# Nanobody variants against a Bacillus acetyltransferase

The target is a GNAT-family acetyltransferase from Bacillus.

Target sequence: MSRSYASYHVIVVEDEVIGRVGLKKKQYDDACVMEYSILIGVSNLYSKGLGTEITKYFISKSFLDPDIQAVVLQVREDNKRAIRCYEKAGFKKEKSYIENQVKVYDMHRIKKEEKITYN

Starting nanobody, numbered sequentially rather than by an antibody scheme: QVQLQESGGGLVQAGGSLRLSCAASGNTSSLDAMGWYRQAPGKEREFVAAILRLGFTDYADSVKGRFTISRDNAKNTVYLQMNSLKPEDTAVYYCASIDYNYWGQGTQVTVSS

Here is the predicted structure of the unmutated complex.
Amino acid sequence: MSRSYASYHVIVVEDEVIGRVGLKKKQYDDACVMEYSILIGVSNLYSKGLGTEITKYFISKSFLDPDIQAVVLQVREDNKRAIRCYEKAGFKKEKSYIENQVKVYDMHRIKKEEKITYN
Amino acid sequence: QVQLQESGGGLVQAGGSLRLSCAASGNTSSLDAMGWYRQAPGKEREFVAAILRLGFTDYADSVKGRFTISRDNAKNTVYLQMNSLKPEDTAVYYCASIDYNYWGQGTQVTVSS
């Protein structure tokens, strides 16, 4: 009984809007994935690893949904900064295709089982 | 190991303010995301706010504009400033490190009308 949904998150750092995150839950057979996108409009914060931090945060938050088995995204080959950001967050390239004469990667991060620790 | 200790809870009238603190100790260099959750009697624990090492913040819709999360990395402490409190904010508030599933023991916040 999984349902598709989408959400939009404005990224705020020190009371300033610097970007957005998109999340879309999709169902495939007996499992769900979360489609992820991020845009950061401030390049100096991007180079400080902010994109990786935010991406890891939303991966963790997505995996709190027990139906979600992976986080996935699509990225143009020429967007080297985003690809590096996603790789640092644990995404791996899965496959590629050509769209509008540009190579695009499908990348994924698969849910890993974690041991819960209480204080 | 990481230990989280909350403080600052209490009783306050509606419209009032409280400031919660969460001190982290132990291997805190692995704490990328810190945040607050709350649980009212008979309800599931719900997200309140999170803050990342580089300053990104995230809030539940129900607290946006009223609550402010902040951190002091030198003290390994995260704060939750709660303004314009409502009776529906009454809950036990927990500090958490979501990435590592560490949780504090909780601090009671009670908002009377």

All structures and binding effects here are computed predictions, not measurements.

## L52Y, D99R and Y102N

As a result of L52Y, D99R and Y102N, much of the predicted affinity is lost. The binder's L52, in CDR2, originally rests against the target's helical E53, I54 and Y57, while D99 and Y102 in CDR3 contribute little contact. The variant has no reliable placement. Tyrosine may crowd the leucine's site, but the mutations cannot be separated. The starting sequence remains the working design.

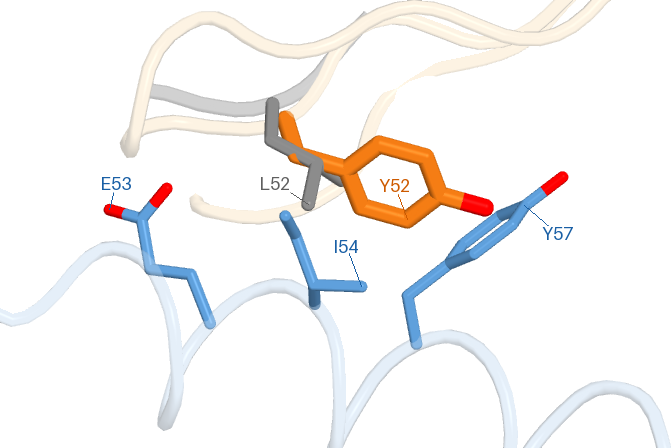
L52Y overlaid on the earlier pose near target E53, I54 and Y57, with the old side chain gray, the new one orange and target residues blue. Here and below, any dashes link polar atoms that lie close in one sampled model; the text follows the consensus of the predictions, so the two can differ.

## L52A, L54F and D58S

Provided L52A, L54F and D58S are present, the binder's hold is predicted to loosen sharply. All three alter CDR2 contacts: L52 loses bulk, L54 grows beside target K48, L50 and E53, and D58 gives up the charge that pairs with target K61. No convincing pose emerges, and the variant is dropped.

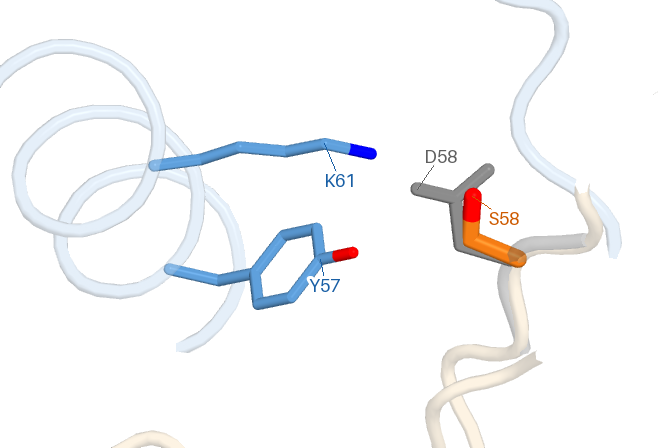
D58S overlaid on the earlier pose, with target Y57 and K61.

## N101A

Per the model, N101A probably does not alter affinity. The binder's N101, in CDR3, only grazes target K115 and T117, and alanine makes no lasting contact. The amide seems to offer little in this pose, and the working design keeps N101.

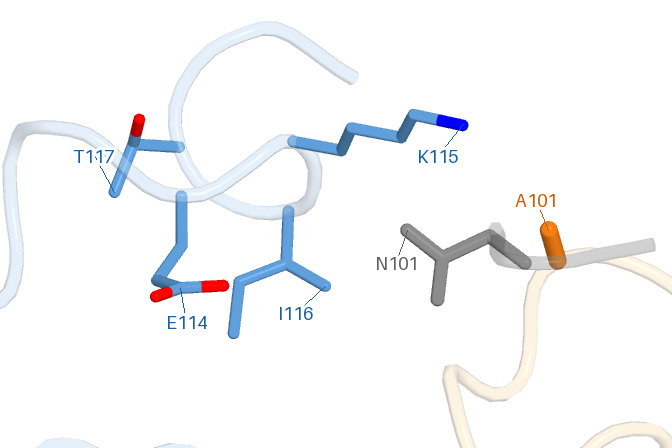
N101A near target E114, K115, I116 and T117.

## D32N, A33P and L52A

D32N, A33P and L52A are likely, relative to the working design, very detrimental to predicted binding. Neither CDR1 position has a stable target contact beforehand, and afterward the complex is poorly defined. Alanine could leave a gap where the binder's L52 meets the target helix, or proline could distort CDR1. None of the mutations is kept.

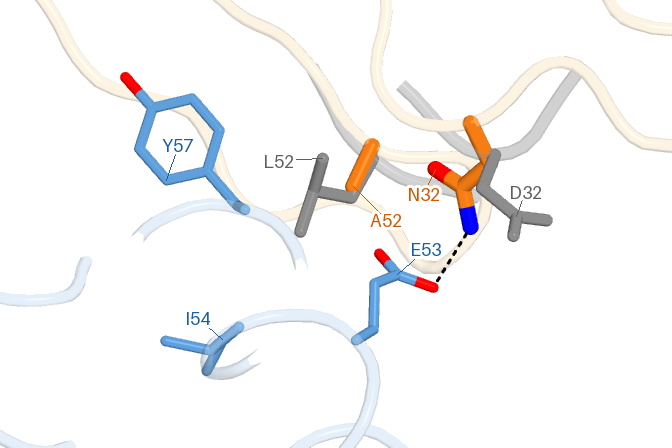
L52A and D32N, with target E53, I54 and Y57.

## L54S, D58A and D99H

As a result of L54S, D58A and D99H, predicted affinity falls steeply. Serine removes the nonpolar bulk that the binder's L54 lays against target L50. Alanine cannot reproduce D58's hydrogen bond to target Y57 or its salt bridge to K61, while D99 only brushes target S60. The variant cannot be placed with confidence and is discarded, with no single cause established.

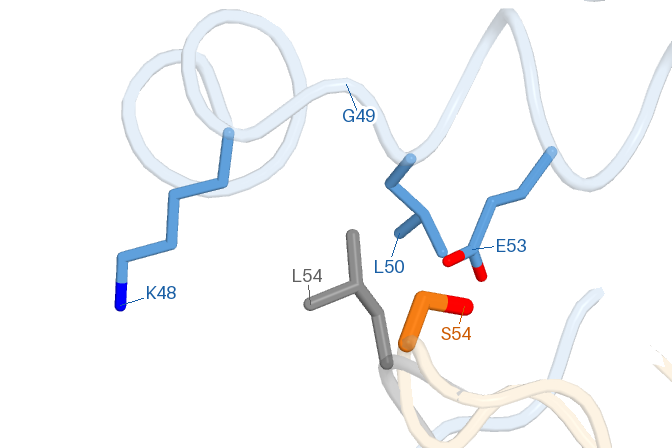
L54S overlaid on the earlier pose, with target K48, G49, L50 and E53.

## Y102S

Provided Y102S is present, the binder's grip is expected to hold about steady. Neither tyrosine nor serine at this CDR3 position consistently reaches the target, so removing the ring apparently costs nothing. The working design is unchanged.

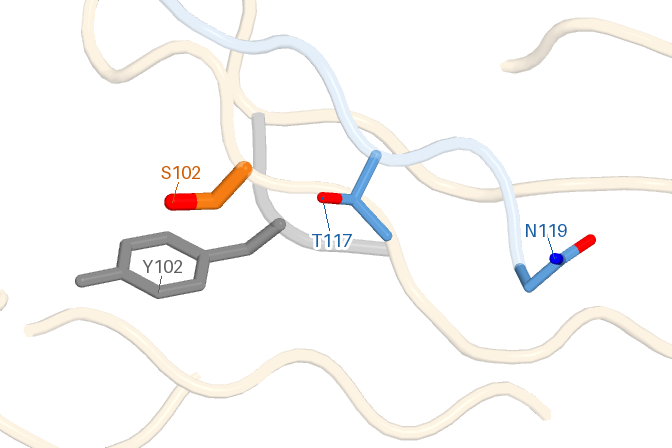
Y102S near target T117 and N119.

## D58S

Per the model, D58S probably lowers affinity a great deal. The binder's aspartate lies against target Y57, hydrogen-bonds to it and forms a salt bridge with K61. With serine, no dependable pose remains, presumably because a shorter, neutral side chain cannot serve both partners. This mutation alone could account for the loss in the earlier variant that carried it. D58 stays.

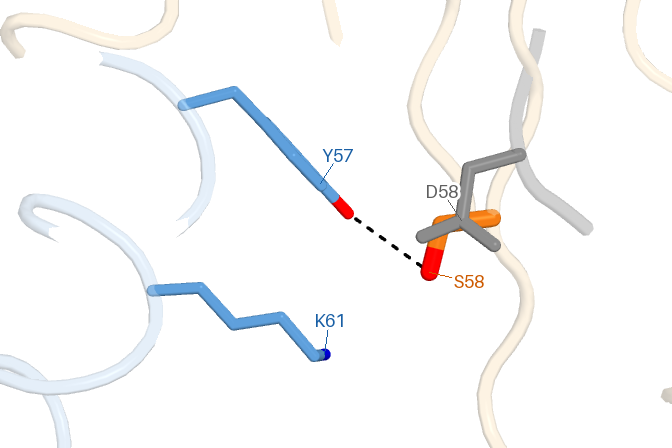
D58S with target Y57 and K61.

## A50M, L54F and G55K

A50M, L54F and G55K are likely, relative to the working design, strongly detrimental to modelled binding. The binder's A50 sits against target Y57, L54 against K48, L50 and E53, and G55 skims V12, V13 and E14. Each replacement is larger, so crowding along CDR2 may explain why the variant finds no settled position. It is set aside.

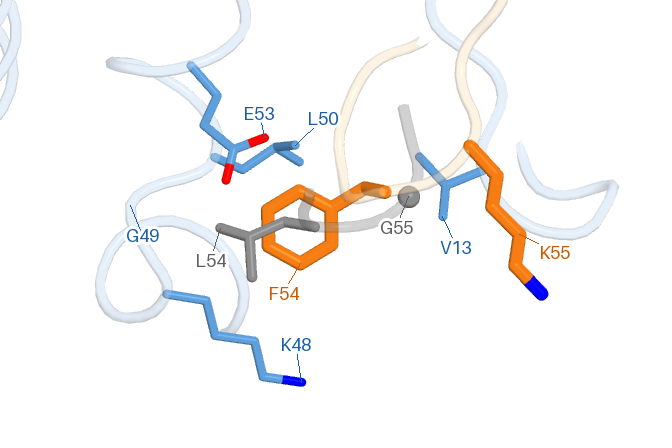
L54F and G55K, with target V13, K48, G49, L50 and E53.

## R53K

As a result of R53K, predicted affinity is neither gained nor lost. The binder's arginine forms a salt bridge with target E53, whereas lysine engages that residue through a backbone hydrogen bond. This particular salt bridge therefore appears dispensable. R53 is retained.

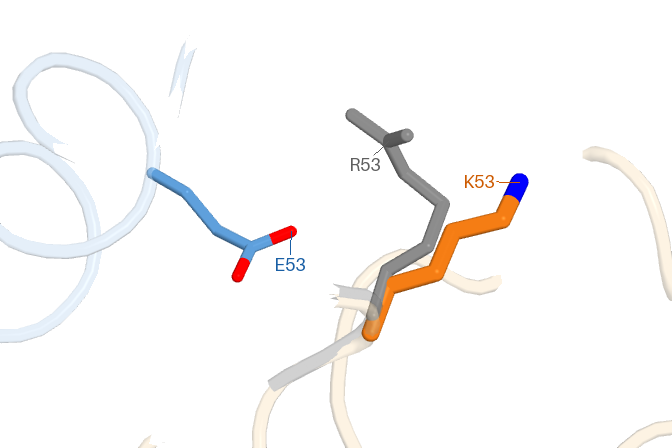
R53K beside target E53.

## Y102L

Provided Y102L is present, the binder's hold is predicted to tighten. Neither side chain makes a persistent target contact, so the effect appears indirect. The binder's A33 now meets target Y57, framework Y37 meets L64, and I98 meets S60. Meanwhile, binder L52 leaves target I54, R53 loses its salt bridge to E53, and L54 loses its backbone hydrogen bond to E53. The contacts do not show why leucine prompts this exchange. Y102L enters the working design.

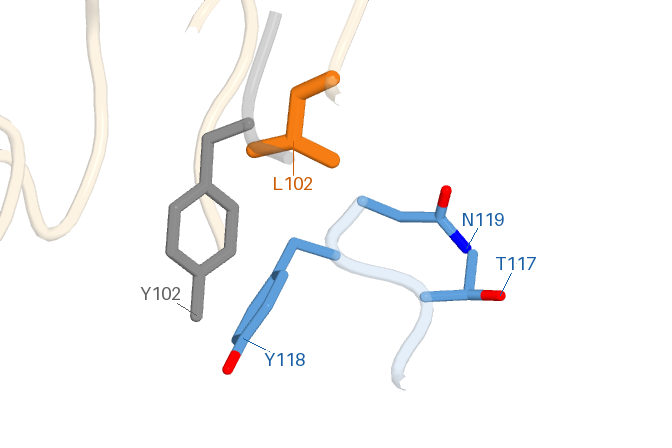
Y102L near target T117, Y118 and N119.

## L52K

Per the model, L52K probably lowers affinity severely. The binder's L52 currently leans on target Y57, and the lysine variant has no trustworthy pose. In this arrangement, a charged side chain may be a poor substitute for a nonpolar contact with the ring. The working design keeps L52.

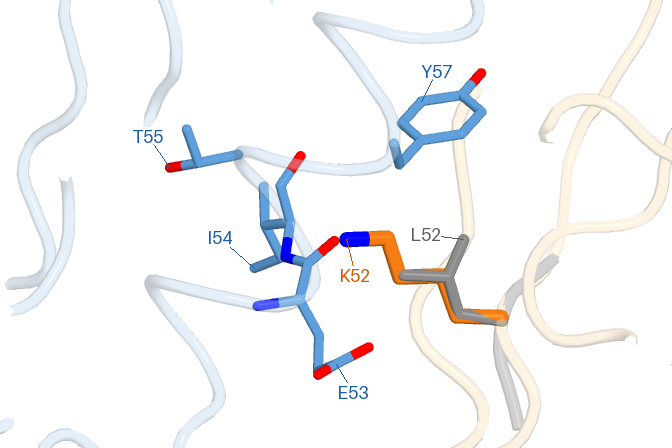
L52K overlaid on the earlier pose, with target E53, I54, T55 and Y57.

## N101A with L102 present

N101A is likely, relative to the working design, beneficial for predicted binding. The binder's N101 now lies against target L64. Alanine mostly withdraws from that leucine, and binder W103 gains contact with it. Trading a polar amide for an aromatic neighbor plausibly suits this nonpolar spot, which would explain why the same mutation was neutral when N101 sat elsewhere. N101A is carried forward.

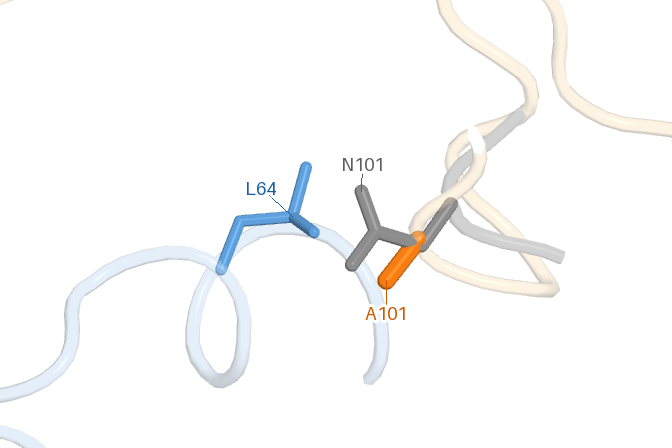
N101A beside target L64.

## A33I, I98L and D99Q

As a result of A33I, I98L and D99Q, predicted affinity drops substantially. Binder I33 still meets target Y57, and Q99 grazes S60 as aspartate did. L98 keeps isoleucine's contacts with target Y57, K61 and L64 but loses S60. Elsewhere, binder F56 leaves target F58, and D58 loses a hydrogen bond to target H9.

Reshaping the side chains around target Y57 may disturb the fit enough to outweigh relief of a like-charge approach between binder D32 and target E53. The variant is not kept.

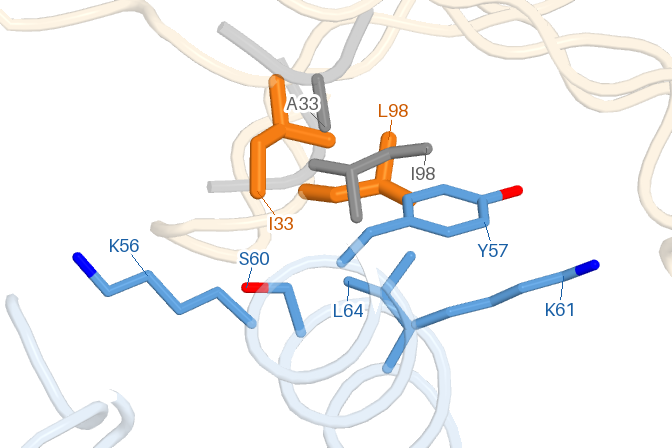
I98L and A33I, with target K56, Y57, S60, K61 and L64.

## L52K, T57M and L102Y

Provided L52K, T57M and L102Y are present, the binder's hold is expected to tighten. The pose shifts, and binder K52 forms a salt bridge with target E53 in place of leucine's contact with Y57. In CDR2, where T57 had no regular partner, M57 lies against the target's strand residue V12 and makes a backbone-to-backbone hydrogen bond with it. The restored Y102 just brushes target Y118.

Binder Y37 gains a hydrogen bond to target K61, F47 reaches H9, and F56 reaches E53. Binder D32 no longer sits close to the like-charged target E53. In exchange, binder F56 leaves target F58, and D58 loses its salt bridge to K61.

L52K alone was strongly unfavorable, so the shifted pose may be what accommodates lysine, though no mutation can take sole credit. All three are carried forward.

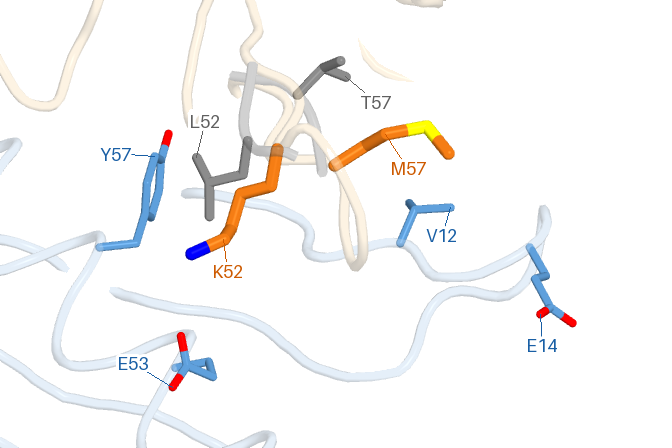
L52K and T57M, with target V12, E14, E53 and Y57.

## Y102V

Per the model, Y102V probably leaves affinity unaltered. Valine gives up the binder tyrosine's glancing contact with target Y118, which seems to be worth little. Y102 stays.

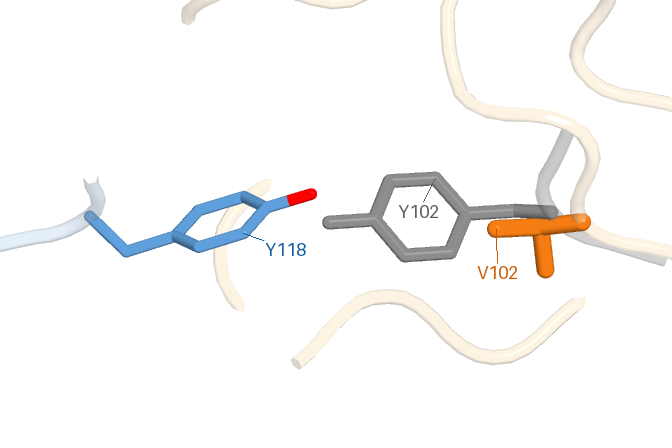
Y102V near target Y118.

## D99G

D99G is likely, relative to the working design, neutral for predicted binding. The binder's D99 makes a backbone hydrogen bond with target K115, while glycine only skims S60 and L64. Binder A50 also loses contact with target Y57, and F56 with E53. These contacts seem individually expendable, and D99 is retained.

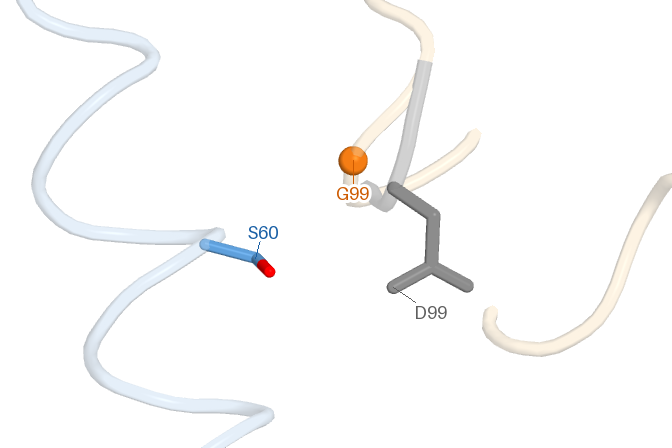
D99G near target S60.

## What the predictions favor

The best design overall carries L52K, T57M and N101A. It is predicted to bind far better than the start, with a confidently modelled interface.

Final sequence: QVQLQESGGGLVQAGGSLRLSCAASGNTSSLDAMGWYRQAPGKEREFVAAIKRLGFMDYADSVKGRFTISRDNAKNTVYLQMNSLKPEDTAVYYCASIDYAYWGQGTQVTVSS

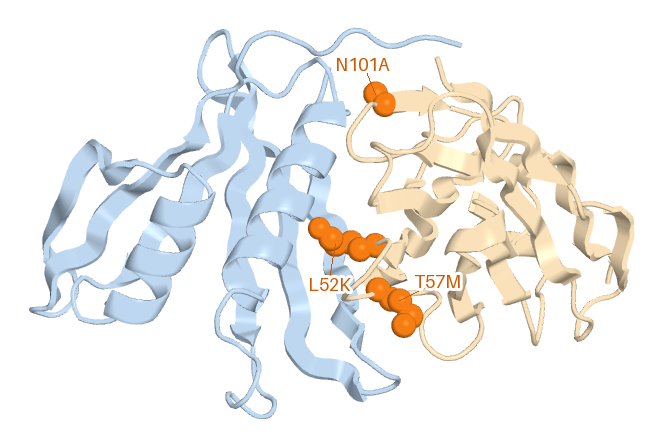
The final complex, with the target pale blue, the binder pale orange and side chains that differ from the start as orange spheres.

The predictions favor covering the target's helical face around Y57 with nonpolar side chains. Small A33 and A50 on the binder flank that tyrosine, aromatic F56 spans target I11, E53, I54 and Y57, and branched I98 reaches Y57, K61 and L64. Polar partners complete this face, with binder K52 pairing with target E53 and Y37 hydrogen-bonding to K61. Aspartate at binder 58 has the clearest individual support, and in the final pose it hydrogen-bonds to target H9 and Y57.

They also favor pairing with the neighboring target strand. Binder M57, Y59 and D61 make backbone hydrogen bonds with target V12, V10 and Y8, respectively. The side chains of binder M57, Y59 and K64 cover the valines, framework F47 meets target H9, and D61 forms a salt bridge with target R20.

The predictions argue against serine at binder 58 and against lysine at 52 without its accompanying mutations. Added bulk at binder 33 or 50 and replacements of L54 are suspect, though tested only in combinations. Binder positions 53, 99 and 102 tolerate some substitutions, and alanine is preferred to asparagine at 101 when that position lies beside target L64.